# A minibinder against an Elusimicrobiota CoA-binding protein

The target was a CoA-binding protein from an Elusimicrobiota bacterium.

Target sequence: MSESCRLSGSGAPEDAVARVLALKTFAVVGCSPKPERPAHYVAAYLKENGYRIVPVNPGQKEILGETCYPNVEAIPFPVDVVVVFRRPEEALEPILAAIAKKAKAVWLQDGITHPVGEEMARQAGLIVVSDDCLMRRHSRAAKPR

Starting binder: DRELEEMERELRRRYRRYFSRRDLRRLVRFYRYIYRRKGGRTARLFFRASEKVEPRQFYRLARRLPEDFGITLEELEAA

A model of the two together, with the target as the first chain:
Amino acid sequence: MSESCRLSGSGAPEDAVARVLALKTFAVVGCSPKPERPAHYVAAYLKENGYRIVPVNPGQKEILGETCYPNVEAIPFPVDVVVVFRRPEEALEPILAAIAKKAKAVWLQDGITHPVGEEMARQAGLIVVSDDCLMRRHSRAAKPR
Amino acid sequence: DRELEEMERELRRRYRRYFSRRDLRRLVRFYRYIYRRKGGRTARLFFRASEKVEPRQFYRLARRLPEDFGITLEELEAA
Repeated sequence: MSESCRLSGSGAPEDAVARVLALKTFAVVGCSPKPERPAHYVAAYLKENGYRIVPVNPGQKEILGETCYPNVEAIPFPVDVVVVFRRPEEALEPILAAIAKKAKAVWLQDGITHPVGEEMARQAGLIVVSDDCLMRRHSRAAKPR
Repeated sequence: DRELEEMERELRRRYRRYFSRRDLRRLVRFYRYIYRRKGGRTARLFFRASEKVEPRQFYRLARRLPEDFGITLEELEAA
């Protein structure tokens, strides 16, 4: 899997990524309790770096020491970013939930795209990033050591 | 089903001026399919999200959605 960021003009602009990384509360849809899964360790990375993580997984009550909700709309407070760890054919629902929750952004992780849903989110005013990794982009922005 | 009927009425009222009669019927059938096969929660999310999208752009996007739910256009129009 390539780790290169999308270039300006052919994909998500760097300023869109920077705007997302400046936000605070991240709902992680498809968050996993298994530490070896990206849907766990990306969330863990964000929590360790000062972000508020809200796991979303219908089969879990708690992940990473945080209350886990069955869906985005069940979260009883505003969220800034909805992060999607779902196969592309299952990504529409969490995108719709991000729009309905009035999130500021939706982020589809590595290998995940949904062109129709992505465009709906953009038309609704959300920042959209797809097929990219929050952990990789954050570590790059924090000046690799 | 009272919730479904209310949703269909509201959908028609909101979109009648933006879609042809045929396209509006197709959109209503798709909402009905979502409600019956995926549940009221998913149908409500779809409706609420559609309220946040400019109607002409929603028209263009909505024509592509049946395939995303695994429904061919033939299946949708036959229903």

All structures and changes in binding described here were predicted by computation, not observed in experiments.

## The binder's loop and its flanking helices

The first mutant put isoleucine in place of the binder's loop residue Val53 and threonine in place of Gln57 in helix 4. Both original residues touched target Gln123. The pair was predicted to be advantageous and became the baseline. Both kept that contact, and Ile53 also reached target Met120 and Ala124, suggesting that its extra carbon covered more nonpolar surface.

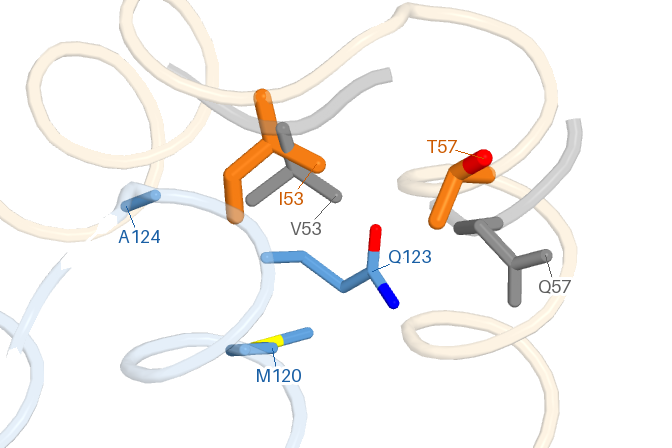
Isoleucine in place of Val53 and threonine in place of Gln57 near target Met120, Gln123 and Ala124, with old side chains gray, new ones orange and target residues blue. Each close-up shows one of several predicted models, with close polar atoms joined by dashes; a bond that most other predictions lack is treated as absent in the text.

Glycine replaced Ala49, which lay against target Leu96 and Ile99, and leucine replaced Phe58, which met target Met120. Predicted affinity was far lower. Gly49 only grazed Ile99, and Leu58 made no lasting contact. The smaller residues probably left gaps, and glycine may have loosened helix 3.

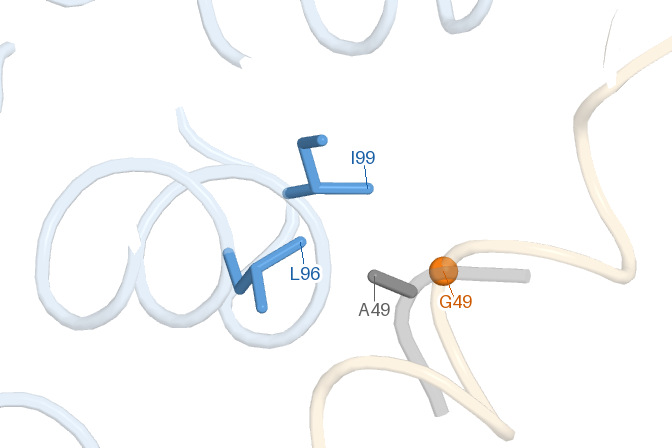
Glycine in place of Ala49, beside target Leu96 and Ile99.

Next came valine in place of Ala49, facing target Leu96 and Ile99, and methionine in place of Leu65, which joined helix 4 to target Leu92, Val116 and Met120. This was predicted to be damaging. Both positions kept their partners, so the contacts did not explain the loss.

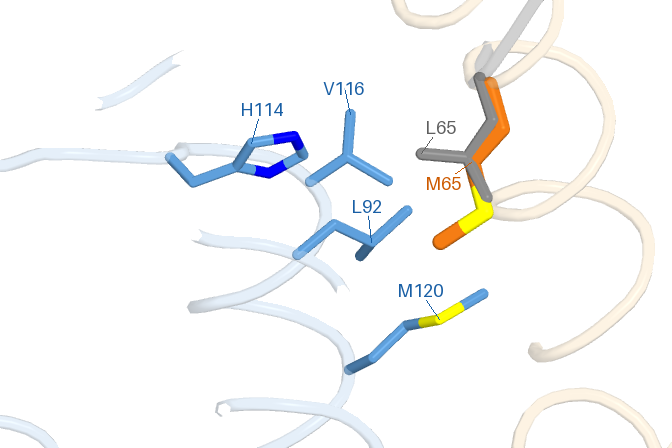
Methionine in place of Leu65, with target Leu92, His114, Val116 and Met120.

Proline replaced Leu45, which touched target Glu73 and Ala97, while lysine replaced Leu65 on the target's nonpolar patch around Val116. Predicted affinity fell steeply, and the binder could not be placed reliably. Proline probably disrupted helix 3, and lysine would have brought a charge among hydrophobic side chains.

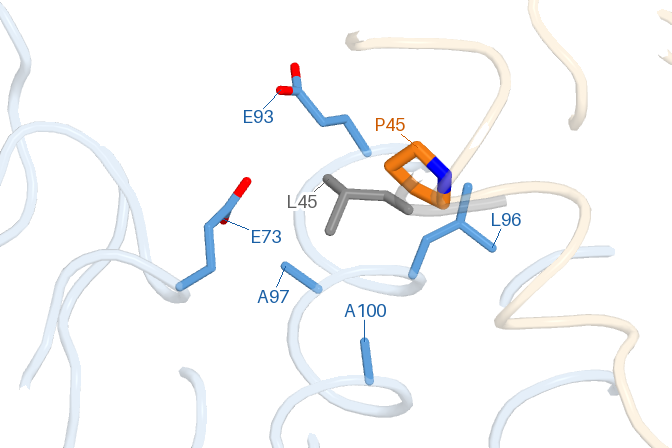
Proline in place of Leu45, overlaid on the earlier pose near target Glu73, Leu96 and Ala97.

Alanine replaced Lys52, which touched target Ile99 and the similarly charged Lys102, and lysine replaced Ile53, which covered target Met120, Gln123 and Ala124. The combination was predicted to be severely damaging. Ala52 touched only Ala124, and Lys53 scarcely reached Gln123. Lost packing apparently outweighed any relief from repulsion.

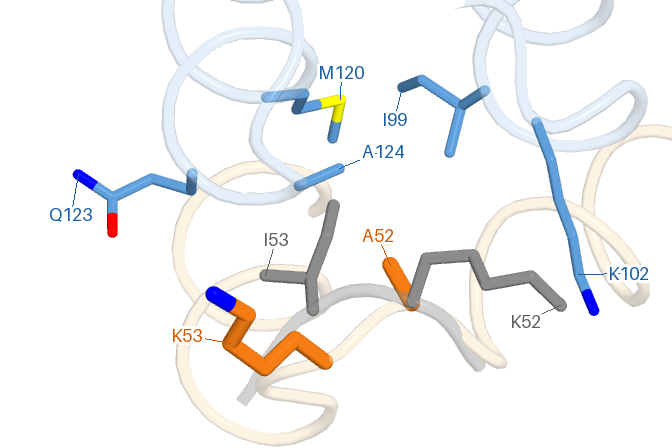
Alanine in place of Lys52 and lysine in place of Ile53, near target Ile99, Lys102, Gln123 and Ala124.

In helix 3, methionine replaced Leu45, beside target Glu73 and Ala97, and arginine replaced Lys52, beside target Ile99 and Lys102. Predicted affinity was higher, and this mutant became the baseline. Met45 lay across target Glu93, Leu96 and Ala97, while Arg52 hydrogen-bonded to the backbone of target Ile99 and Ala124. Arginine's ability to bridge carbonyl oxygens may have helped, although neither replacement was tested alone.

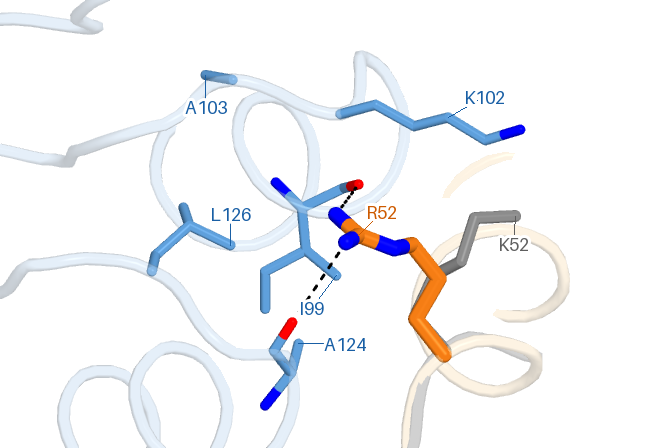
Arginine in place of Lys52, with target Ile99, Lys102 and Ala124.

## The nonpolar face around target Leu92 and Leu96

Helix 4 received alanine in place of Phe58 and asparagine in place of Phe69, whose rings had touched target Met120 and Leu92, respectively. The mutant was predicted to bind less well. Neither new residue held a contact, and binder Asp68 lost its hydrogen bond to target His114. The rings probably helped seat this helix.

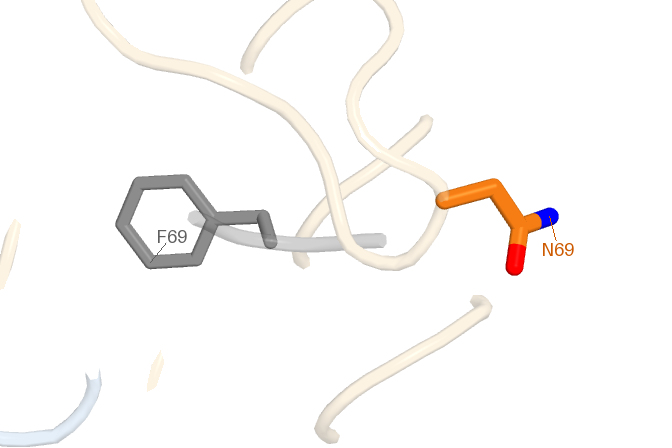
Asparagine in place of Phe69, with the old binder overlaid on the new pose and no target residue near enough to draw.

Isoleucine replaced Phe46, which rested on target Leu96, and tyrosine replaced Arg48, which brushed target Ala100. Predicted affinity dropped sharply. Both contacts persisted, while binder Met45 lost target Glu93 and binder Ala49 gained Ala100. These small shifts around helix 3 left so large a loss unexplained.

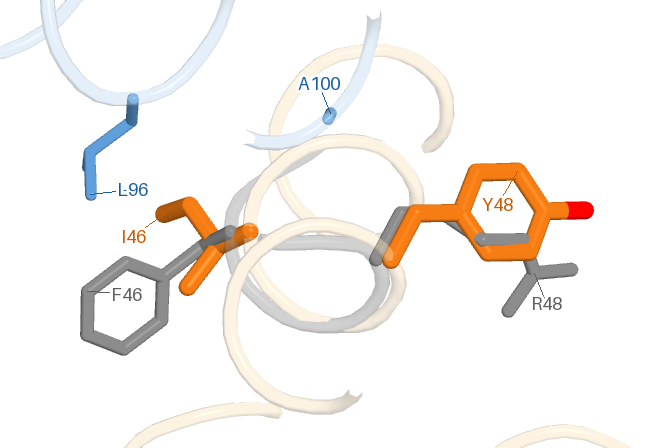
Isoleucine in place of Phe46 and tyrosine in place of Arg48, beside target Leu96 and Ala100.

Leucine returned in place of Met45, over target Glu93, Leu96 and Ala97, and tyrosine replaced Leu65, among target Leu92, Val116 and Met120. The pair was predicted to be very damaging. Leu45 kept methionine's partners, but Tyr65 retained only Val116, and neighboring contacts shifted. A poor fit of the bulky, polar-tipped ring seemed the likelier cause.

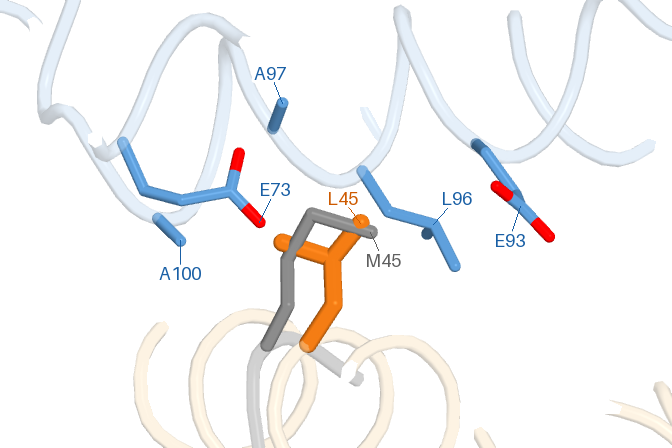
Leucine in place of Met45, with target Glu93, Leu96 and Ala97.

## The charged rim and the patch around target Met120

Asparagine replaced Arg41 in helix 3, which touched target Asn71 and formed a salt bridge with Glu73, and lysine replaced Arg52, which bonded to the target backbone. Predicted affinity was lower. Asn41 made only glancing contacts, and Lys52 lacked the backbone bonds and sat near the like charge of target Lys102. A new bridge from binder Arg48 to Glu73 apparently did not compensate.

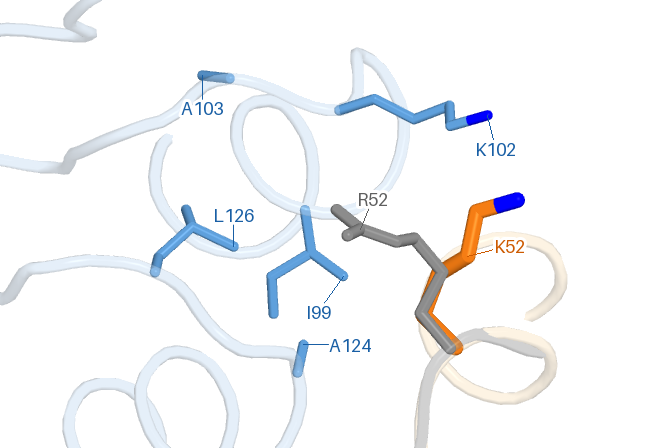
Lysine in place of Arg52, near target Ile99, Lys102 and Ala124.

Methionine replaced Arg48, which skimmed target Ala100, and isoleucine replaced Leu65, which met target Leu92, Val116 and Met120. These replacements were predicted to be damaging. Met48 remained peripheral, while Ile65 and binder Leu61 both lost Val116. Branching nearer the backbone may have suited this patch less well.

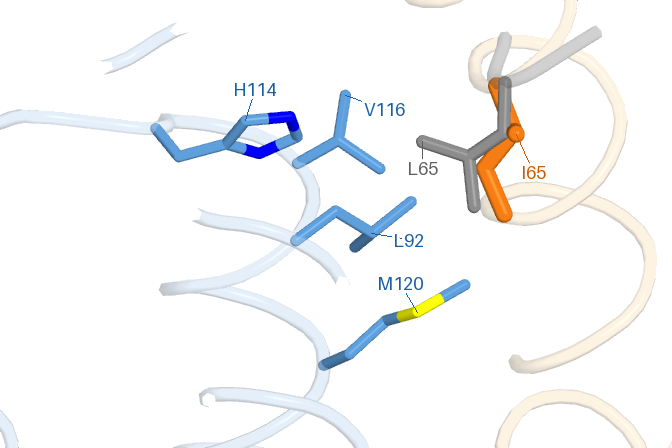
Isoleucine in place of Leu65, with target Leu92, Val116 and Met120.

Methionine again replaced Arg48 near target Ala100, now with leucine in place of Arg41, the partner of target Asn71 and Glu73. Predicted affinity declined. Leu41 touched both residues but could form no salt bridge, and Met48 settled against Ala100. Binder Met45 and Ala49 also lost target Leu96, so both charge pairing and packing may have suffered.

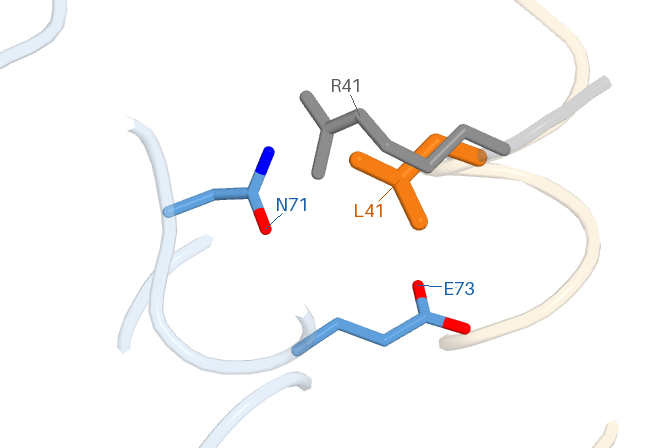
Leucine in place of Arg41, beside target Asn71 and Glu73.

Isoleucine replaced Arg64, which touched target Val116, and tryptophan replaced Leu65, which spanned target Leu92, Val116 and Met120. The result was lower predicted affinity. Ile64 kept its contact, but Trp65 met target Leu96 and Met120. Binder Arg41 lost its salt bridge as binder Lys38 gained one with target Glu93, suggesting that the large ring shifted the binder.

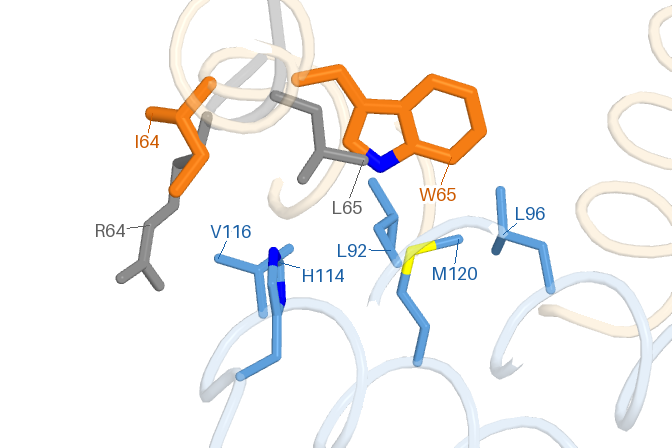
Tryptophan in place of Leu65 and isoleucine in place of Arg64, near target Leu92, Leu96, Val116 and Met120.

Arginine replaced Lys38 in helix 2, which just reached target Glu93, and leucine replaced Ile53, against target Met120, Gln123 and Ala124. The change was predicted to be damaging. Arg38 had no stable partner, and Leu53 kept those of isoleucine, so the contacts offered little explanation.

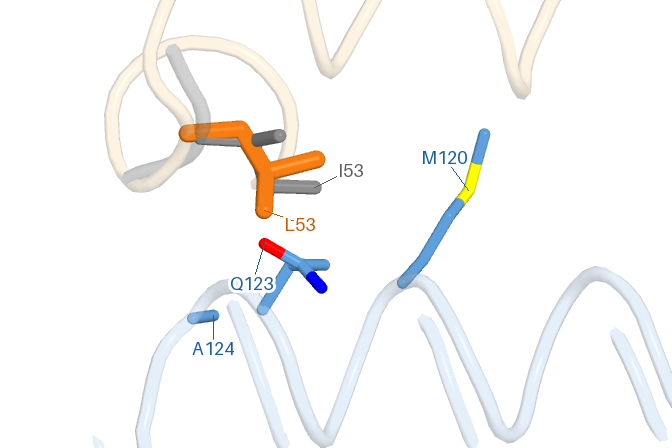
Leucine in place of Ile53, with target Met120, Gln123 and Ala124.

## The edge near target His114 and Val116

In helix 4, methionine replaced Ala62, which grazed target Met120, and glutamine replaced Asp68, which touched target Leu92 and hydrogen-bonded to His114. The pair was predicted to be tolerated, without clear gain, and was not kept. Met62 still only grazed Met120. Gln68 lay against target His114 and Val116 without the hydrogen bond, perhaps an even trade.

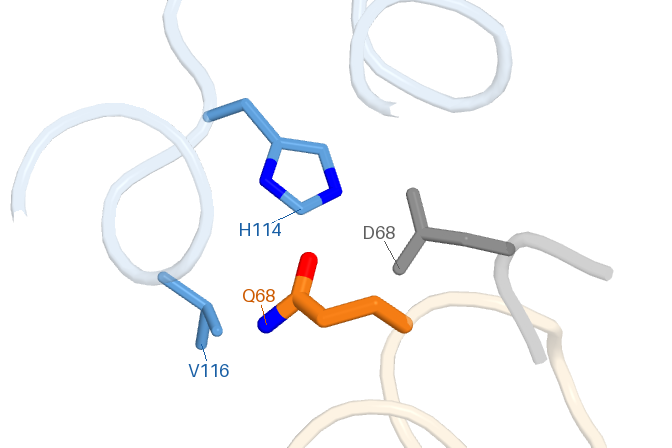
Glutamine in place of Asp68 near target His114 and Val116, with the old binder overlaid on the new pose.

Glutamine in place of Asp68, the partner of target Leu92 and His114, was then combined with proline in place of Gly40, which had no regular contact. Predicted affinity rose, and both replacements entered the baseline. This time Gln68 kept the His114 hydrogen bond while touching target Leu92, His114 and Val116, and binder Lys38 formed a salt bridge with target Glu93. Pro40 stayed off the target but may have stiffened the start of helix 3.

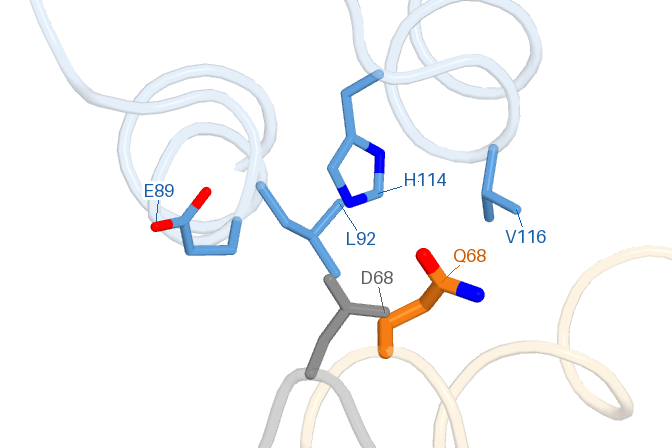
Glutamine in place of Asp68, with target Glu89, Leu92, His114 and Val116.

Alanine replaced Arg48, which lightly touched target Ala100, and glutamate replaced Arg64, which leaned on target Val116. Predicted affinity was essentially unchanged, and the baseline stood. Ala48 still brushed Ala100, Glu64 held no contact, and binder Ile53 lost target Gln123 and Ala124. Neither arginine appeared essential.

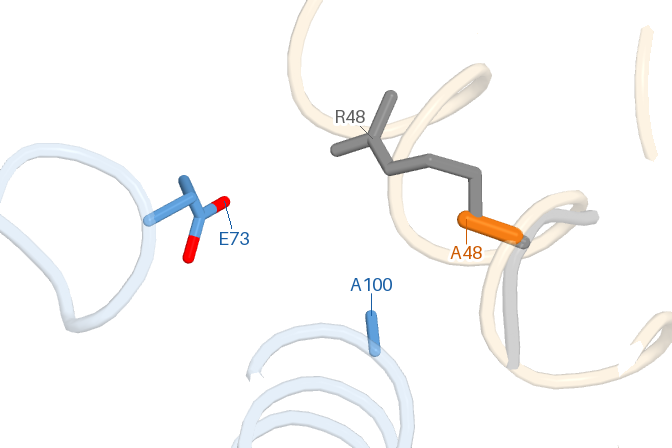
Alanine in place of Arg48, near target Glu73 and Ala100.

## The interface as a whole

The best design carried Pro40, Met45, Arg52, Ile53, Thr57 and Gln68. Its interface was modelled confidently, and its predicted affinity was far higher than that of the starting binder.

Final binder: DRELEEMERELRRRYRRYFSRRDLRRLVRFYRYIYRRKGPRTARMFFRASERIEPRTFYRLARRLPEQFGITLEELEAA

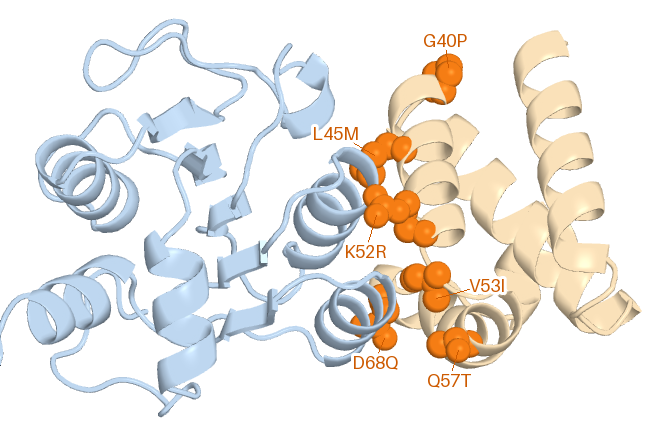
The final complex, with the target pale blue, the binder pale orange and side chains that differ from the start as orange spheres.

The predictions favored a closely fitted hydrophobic face. On one side, binder Met45, Phe46 and the small Ala49 surrounded target Leu96. On the other, binder Ile53, Phe58 and Leu61 covered target Met120, and binder Phe69 met target Leu92. At the edges, they favored long polar side chains: binder Arg52 for the backbone of target Ile99, Gln68 for target His114 and Lys38 for target Glu93.

They also favored keeping binder Arg41 and Leu65. Neither was among the final design's main contacts, yet every mutant replacing either fared worse. Other changes to avoid were shrinking the phenylalanines, putting lysine on nonpolar patches, and placing glycine or proline in mid-helix. Because replacements came in pairs, each preference at a single position remained an inference.